# Variants of a minibinder against NADH-quinone oxidoreductase

Target, bacterial NADH-quinone oxidoreductase: MLKDRIDKALAPLSLEKVAPGDYSKTGYHLEVDADPVKMPQVAQALLGEGCFLESLTALDFPEHFTVVYHFANFRELCRTAVHARVPKGQEAPTISHIYPGANWYEREVYDLFGLKFAGHPNLKRILLPETADFHPLLKDFGATQSDA

Starting binder: GEEERLRRNKERLKRNILEFMEELKEALPEMKDIGLRAKYTQLYKAMKITYRMVDSIEDPEMLKSYINVERHLRGKFKRAVERERRIDALARQ

Co-folded model of the target and the binder:
Amino acid sequence: MLKDRIDKALAPLSLEKVAPGDYSKTGYHLEVDADPVKMPQVAQALLGEGCFLESLTALDFPEHFTVVYHFANFRELCRTAVHARVPKGQEAPTISHIYPGANWYEREVYDLFGLKFAGHPNLKRILLPETADFHPLLKDFGATQSDA
Amino acid sequence: GEEERLRRNKERLKRNILEFMEELKEALPEMKDIGLRAKYTQLYKAMKITYRMVDSIEDPEMLKSYINVERHLRGKFKRAVERERRIDALARQ
């Protein structure tokens, strides 16, 4: 089964969490918590099992971002959610050299949240002008862009 | 001329953004994956901000870029909804 192959492929990485997901509650079958520095190895392992990168986004918290990666497979059911906690002021490593589709996703996150991806070949904004000095999906957006 | 074309493209982009926002509102309750739902809720907010900025865009090439980006994001969203429905259907078997 794909889940068992993913469990085996991830085991050498000593990740913080690799556990079954409650699909009825979360919409994914496998939960993974990984230190951001290990994300290229996680991505490589999932690529090796035939997974594609379905989505990449971030959740904004006071002291960190949680980057959320979704991986899936067209032939076998195991939607895998990988969470990587990145302290504010730090960067996440790019995975765009492993999953070319991450290139655009990482630019989207950078544009909307300000999180940088170290090693990204062209980390530029896609929705807002390059001259904009704000990121509209930060929780404190609006406090600095008040209607005053 | 160029000013008329700029104005038509601004109206087109505004219309496209509103349509995308309505599609997002309709589909979001159907998305089971908490992370994908959060992503597209965040995109809805971003589209709302972009909508308010459209009339201030003076560079025609910048406006074309926004039109292409909106189209791209809308397409990815539609494919994500289709995948969500397919995965959910398979999980019920």

All structures and binding changes described here were predicted by a computational model, and none was measured.

1. The first variant made two swaps in the binder's third helix, Val69→Ala/Ile87→Pro. The starting design, which served as the reference, had no reliable placement on the target, so neither residue had known partners. Carrying these swaps, the modelled complex appeared less stable than the reference. Its placement also stayed uncertain. Proline may have disturbed the helix, but its effect was not isolated.

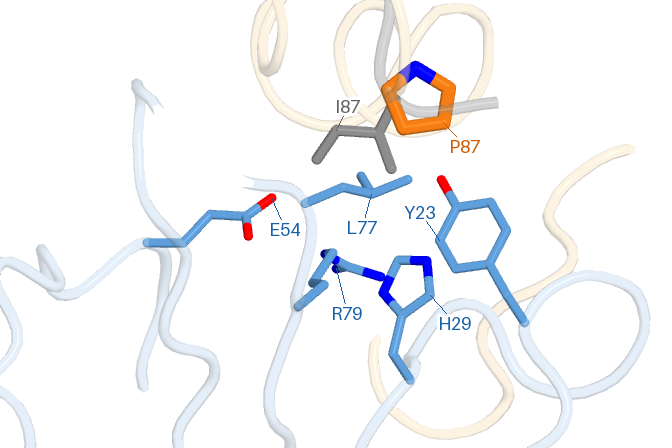
Ile87→Pro, with the old side chain gray, the new one orange, and target residues including Tyr23, Leu77 and Arg79 blue. Each close-up shows one of several predicted models, with close polar atoms joined by dashes; the discussion ignores those that don't recur across predictions.

2. Gln42→Met replaced an amide in the binder's second helix, its contacts unknown, with a nonpolar side chain. This swap was predicted to weaken binding to the target. No trustworthy geometry emerged to explain why.

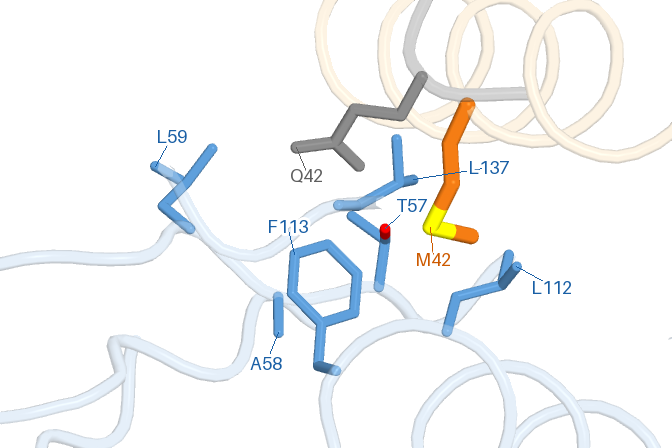
Gln42→Met, with target residues including Thr57, Leu59 and Leu137.

3. Lys32→Ser/Ala91→Arg removed a positive charge from a binder loop and added one near the end of the third helix. Neither site had established partners. The resulting binder was predicted to underperform the reference. It could not be placed reliably, and the cause remained open.

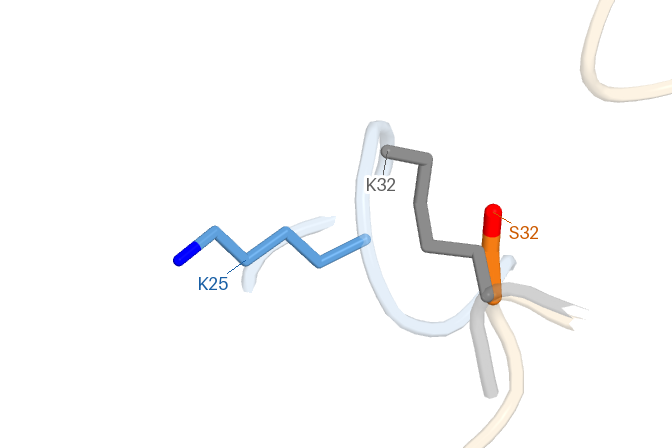
Lys32→Ser near target Lys25, with the old binder laid onto the new pose.

4. Glu4→Arg reversed a charge early in the binder's first helix, where no contacts could be assigned. Relative to the reference, the swap left the computed association about the same. The binding mode stayed unresolved, and the swap was not kept.

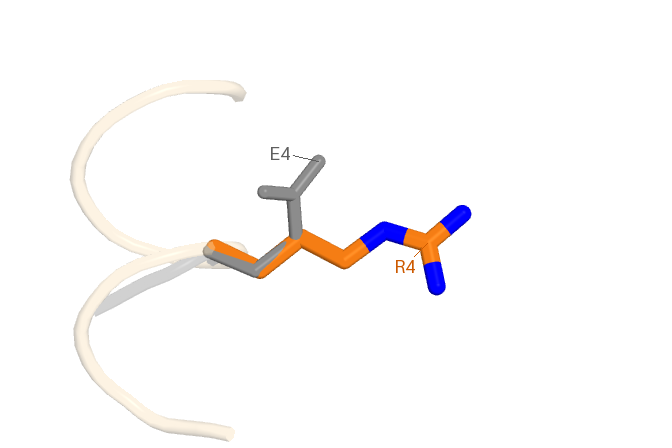
Glu4→Arg, with the old binder overlaid on the new pose and no target residue close enough to draw.

5. The next swap, Gln42→Ile, put a branched hydrocarbon in place of the binder's glutamine, whose partners were undefined. Predicted affinity fell below that of the reference. There was again no dependable pose, although the losses with both methionine and isoleucine suggested that the polar amide was useful.

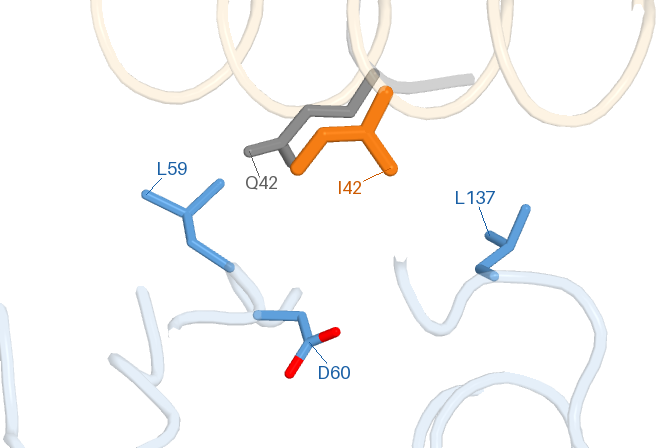
Gln42→Ile with target Leu59, Asp60 and Leu137, the old binder overlaid on the new pose.

6. Gln42→Arg/Lys76→Gln/Ile87→Met altered the binder's second and third helices, at sites without assignable contacts. With all three swaps, the modelled complex appeared about as stable as the reference. Its arrangement remained doubtful, and the tie could have concealed opposing effects. None of the swaps was retained.

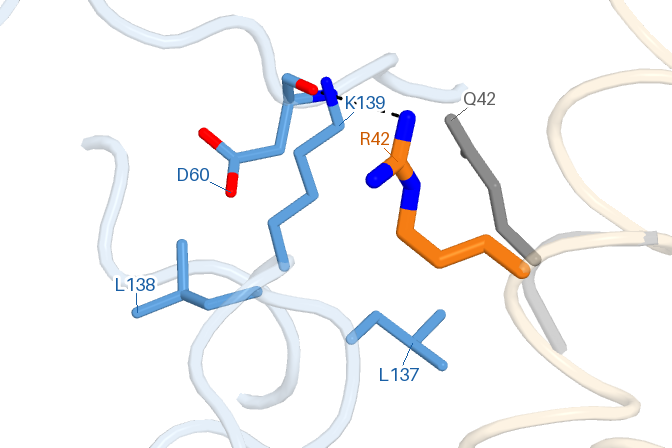
Gln42→Arg with target Asp60, Leu137, Leu138 and Lys139, the old binder overlaid on the new pose.

7. Ile34→Gln/Leu36→Met/Ala46→Gly exchanged three nonpolar residues of the binder's second helix, whose partners were likewise unknown. This binder was computed to fall short of the reference and had no convincing placement. Glycine may have loosened the helix, or glutamine may have removed useful nonpolar surface.

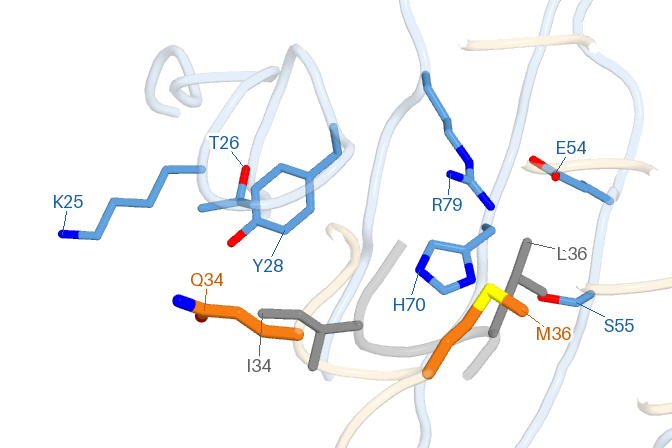
Ile34→Gln/Leu36→Met, with target residues including Thr26, Tyr28 and His70.

8. Gln42→Arg was then made alone, adding a positive charge at this still unplaced binder site. Relative to the reference, it weakened the predicted association. No reliable contacts explained the loss, but the result implied that the other swaps in variant 6 had offset a cost of arginine.

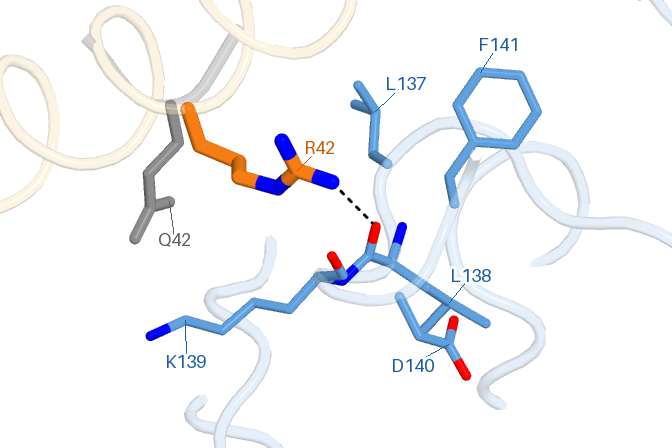
Gln42→Arg with target residues Leu137 through Phe141, the old binder overlaid on the new pose.

9. In Lys32→Ile/Ala46→Glu/Ala91→Leu, the binder received two bulky hydrocarbons and an acid at sites with no settled partners. Its expected affinity was lower than that of the reference. Without a credible pose, the loss could not be traced to any one swap.

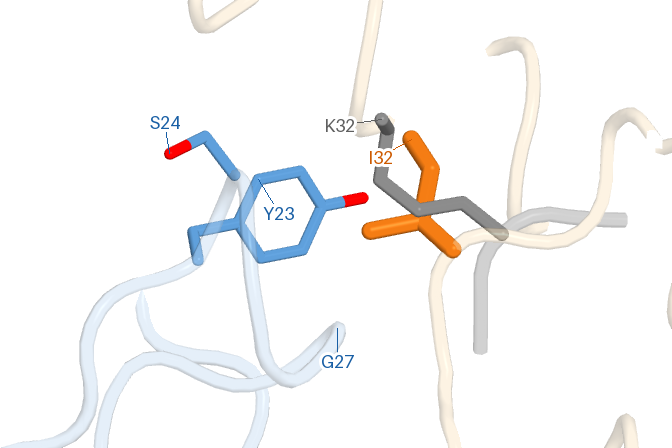
Lys32→Ile with target Tyr23, Ser24 and Gly27.

10. Lys45→Met removed a charge from the binder's second helix while keeping a long side chain. What the lysine touched was unknown. The swap was predicted to weaken binding, for reasons the uncertain structure could not supply, and the starting design remained the reference.

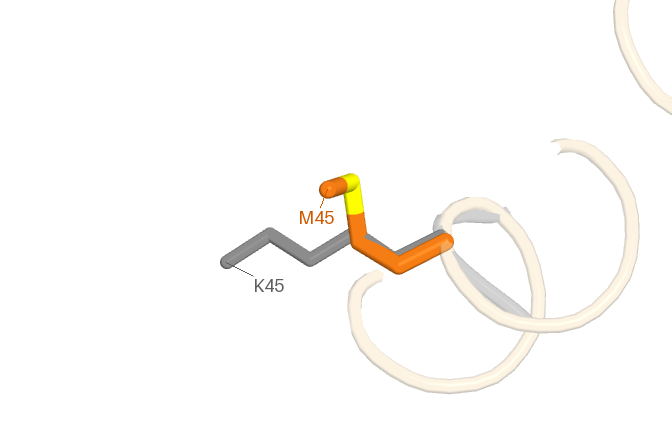
Lys45→Met, with the old binder overlaid on the new pose and no target residue close enough to draw.

11. Gly35→Asp added a short acidic side chain near the start of the binder's second helix, where glycine had no assignable contacts. Carrying this swap, the modelled complex appeared far more stable, and the variant became the reference. The binder now had a well-defined pose, in which its Asp35 lay against Val68 and His83 of the target's strands and hydrogen-bonded to His83. The carboxylate probably supplied a directional anchor that glycine could not, and replacing a flexible glycine may also have steadied the helix.

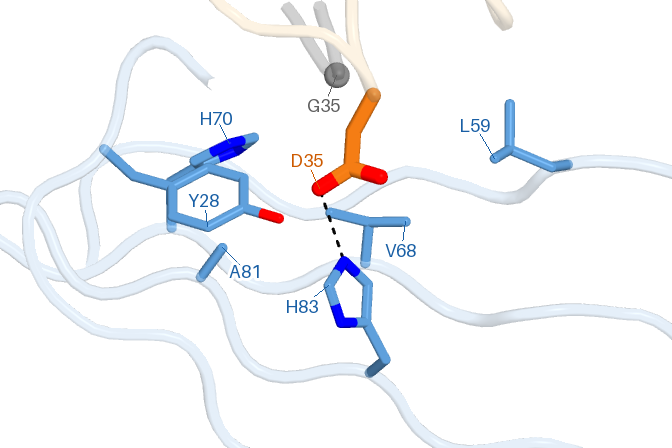
Gly35→Asp, with target residues including Val68, His70 and His83.

12. Ala46→Phe enlarged a residue of the binder's second helix that only grazed target Pro136 and Leu137. The swap left predicted binding essentially as it was and was not kept. The ring rested against both residues and target Phe141, while binder Gln42 moved its hydrogen bond from the backbone of target Asp60 to that of Leu138. Elsewhere, binder Ile34 and Met53 lost contact with target Tyr28 and Gln145, respectively, so gains and losses may have cancelled.

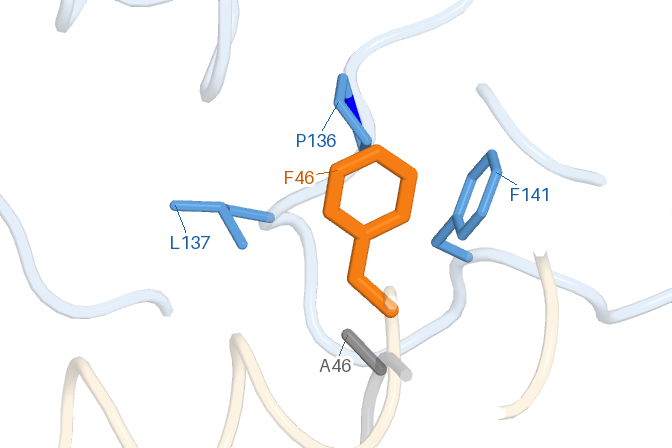
Ala46→Phe with target Pro136, Leu137 and Phe141.

13. Lys32→Glu/Ala46→Ile/Ala91→Lys changed the same lightly engaged Ala46, together with two binder residues that lay against target Tyr23. This binder was predicted to underperform the reference by a wide margin. Its Glu32 merely brushed target Lys25, Thr26 and Gly27, and its Lys91 found no steady partner, although Ile46 met target Leu137 and Lys139. Binder Asp35 gained a hydrogen bond to target His70, but binder Asp33 lost its own, along with its packing against target His70 and Arg79. The losses there and around Tyr23 probably outweighed the gains, though no single swap could be blamed.

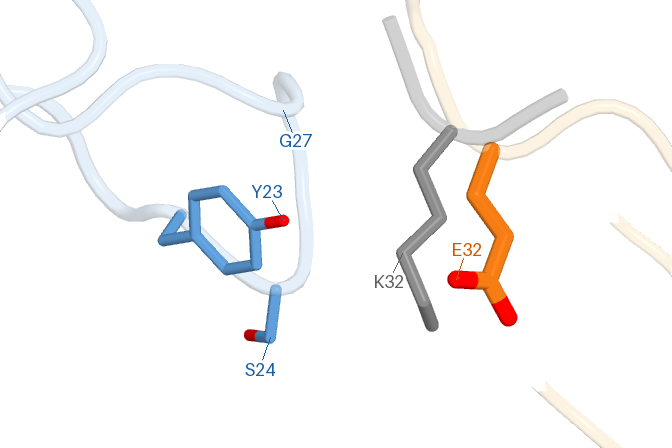
Lys32→Glu with target Tyr23, Ser24 and Gly27.

14. Thr50→Phe/Lys76→Glu/Ile87→Asn spanned two binder helices. In the second, Thr50 scarcely reached target Phe141. In the third, Lys76 formed a salt bridge with target Glu108, and Ile87 sat against target Tyr23 and Arg79. Together the swaps strengthened the computed association, and all three entered the reference. Binder Phe50 now packed against target Pro136 and Phe141, Asn87 kept the contact with target Tyr23, and binder Gln42 left target Asp60 for the Leu137–Lys139 stretch. Binder Glu76, however, put a like charge beside target Glu108. Better packing along the target loop plausibly paid for the lost salt bridge, but the swaps were not tested separately.

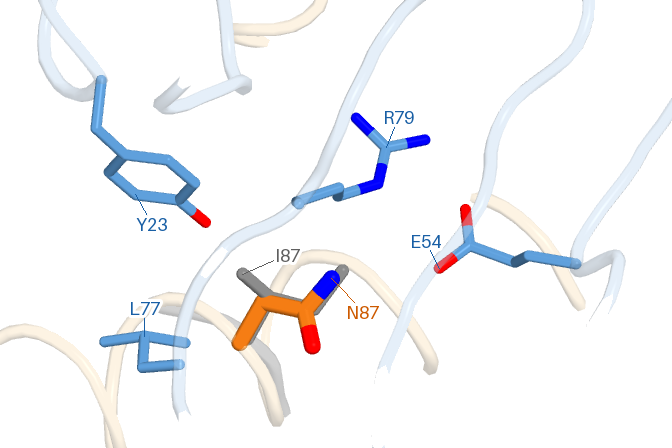
Ile87→Asn with target Tyr23, Glu54, Leu77 and Arg79.

15. Next came Leu36→Gln/Ile49→Tyr/Ser65→Phe. In the binder's second helix, Leu36 touched target His70, and Ile49 touched target Phe141 and Gly142. In the third, Ser65 lay against target Leu128 and Pro129. Predicted affinity was lowered relative to the reference, and the variant was set aside. The two aromatic rings reached no new partners, while Gln36 only skimmed target Ser55 and His70. Binder Asp35 picked up target His70, but binder Gln42 returned from the target loop to the Asp60 backbone. The variant seemed to have surrendered useful packing for bulk that added little.

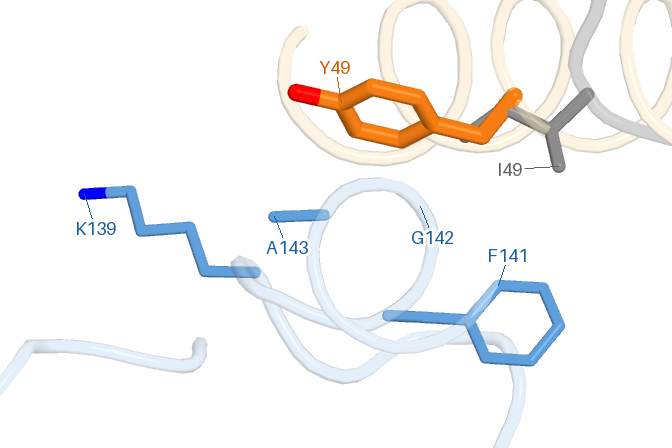
Ile49→Tyr with target Lys139, Phe141, Gly142 and Ala143.

16. Leu43→Val/Ala91→Glu shortened a residue of the binder's second helix that rested on target Leu137, and lengthened one in the third that lightly touched target Tyr23 and Leu77. This binder was predicted to outbind the reference and replaced it. Val43 preserved the contact with target Leu137, while Glu91 lay against target Tyr23 and hydrogen-bonded to target His29. The longer polar side chain offered a likely explanation, although valine may also have contributed.

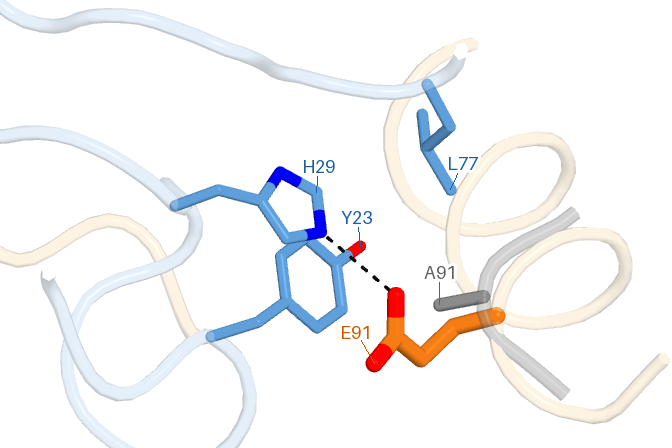
Ala91→Glu with target Tyr23, His29 and Leu77.

The best design overall was variant 16, which carried Gly35→Asp/Leu43→Val/Thr50→Phe/Lys76→Glu/Ile87→Asn/Ala91→Glu. Its interface was modelled with confidence, and its predicted binding was far better than that of the starting design.

Final binder: GEEERLRRNKERLKRNILEFMEELKEALPEMKDIDLRAKYTQVYKAMKIFYRMVDSIEDPEMLKSYINVERHLRGEFKRAVERERRNDALERQ

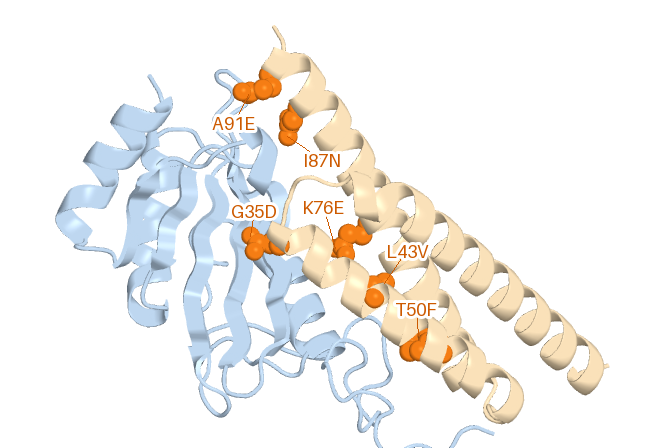
The final complex, with the target pale blue, the binder pale orange, and side chains that differ from the start as orange spheres.

Against this target, the predictions most clearly favored a short acidic side chain at binder position 35, facing target His83. Nearby in the final model, binder Asp33 paired with target His70 and Arg79, and binder Leu36 lay on His70. Along the target loop from Pro136 to Gly142, the favored binder offered nonpolar residues at 43, 46 and 49, an aromatic ring at 50, and a glutamine at 42 to hydrogen-bond to the backbone. Around target Tyr23 it placed lysine at 32 and glutamate at 91, although the evidence at 32, 43, 50 and 91 came only from combined swaps. Binder His72 and Arg83, which were never varied, supplied polar partners for target Glu108 and Glu54.

The predictions disfavored glycine at 35 and replacing Gln42 alone with methionine, isoleucine or arginine. They also disfavored combinations that removed Lys32 or Leu36, or that put proline or glycine into a helix. Extra bulk brought no predicted gain at 46, nor in the combination that enlarged 49 and 65.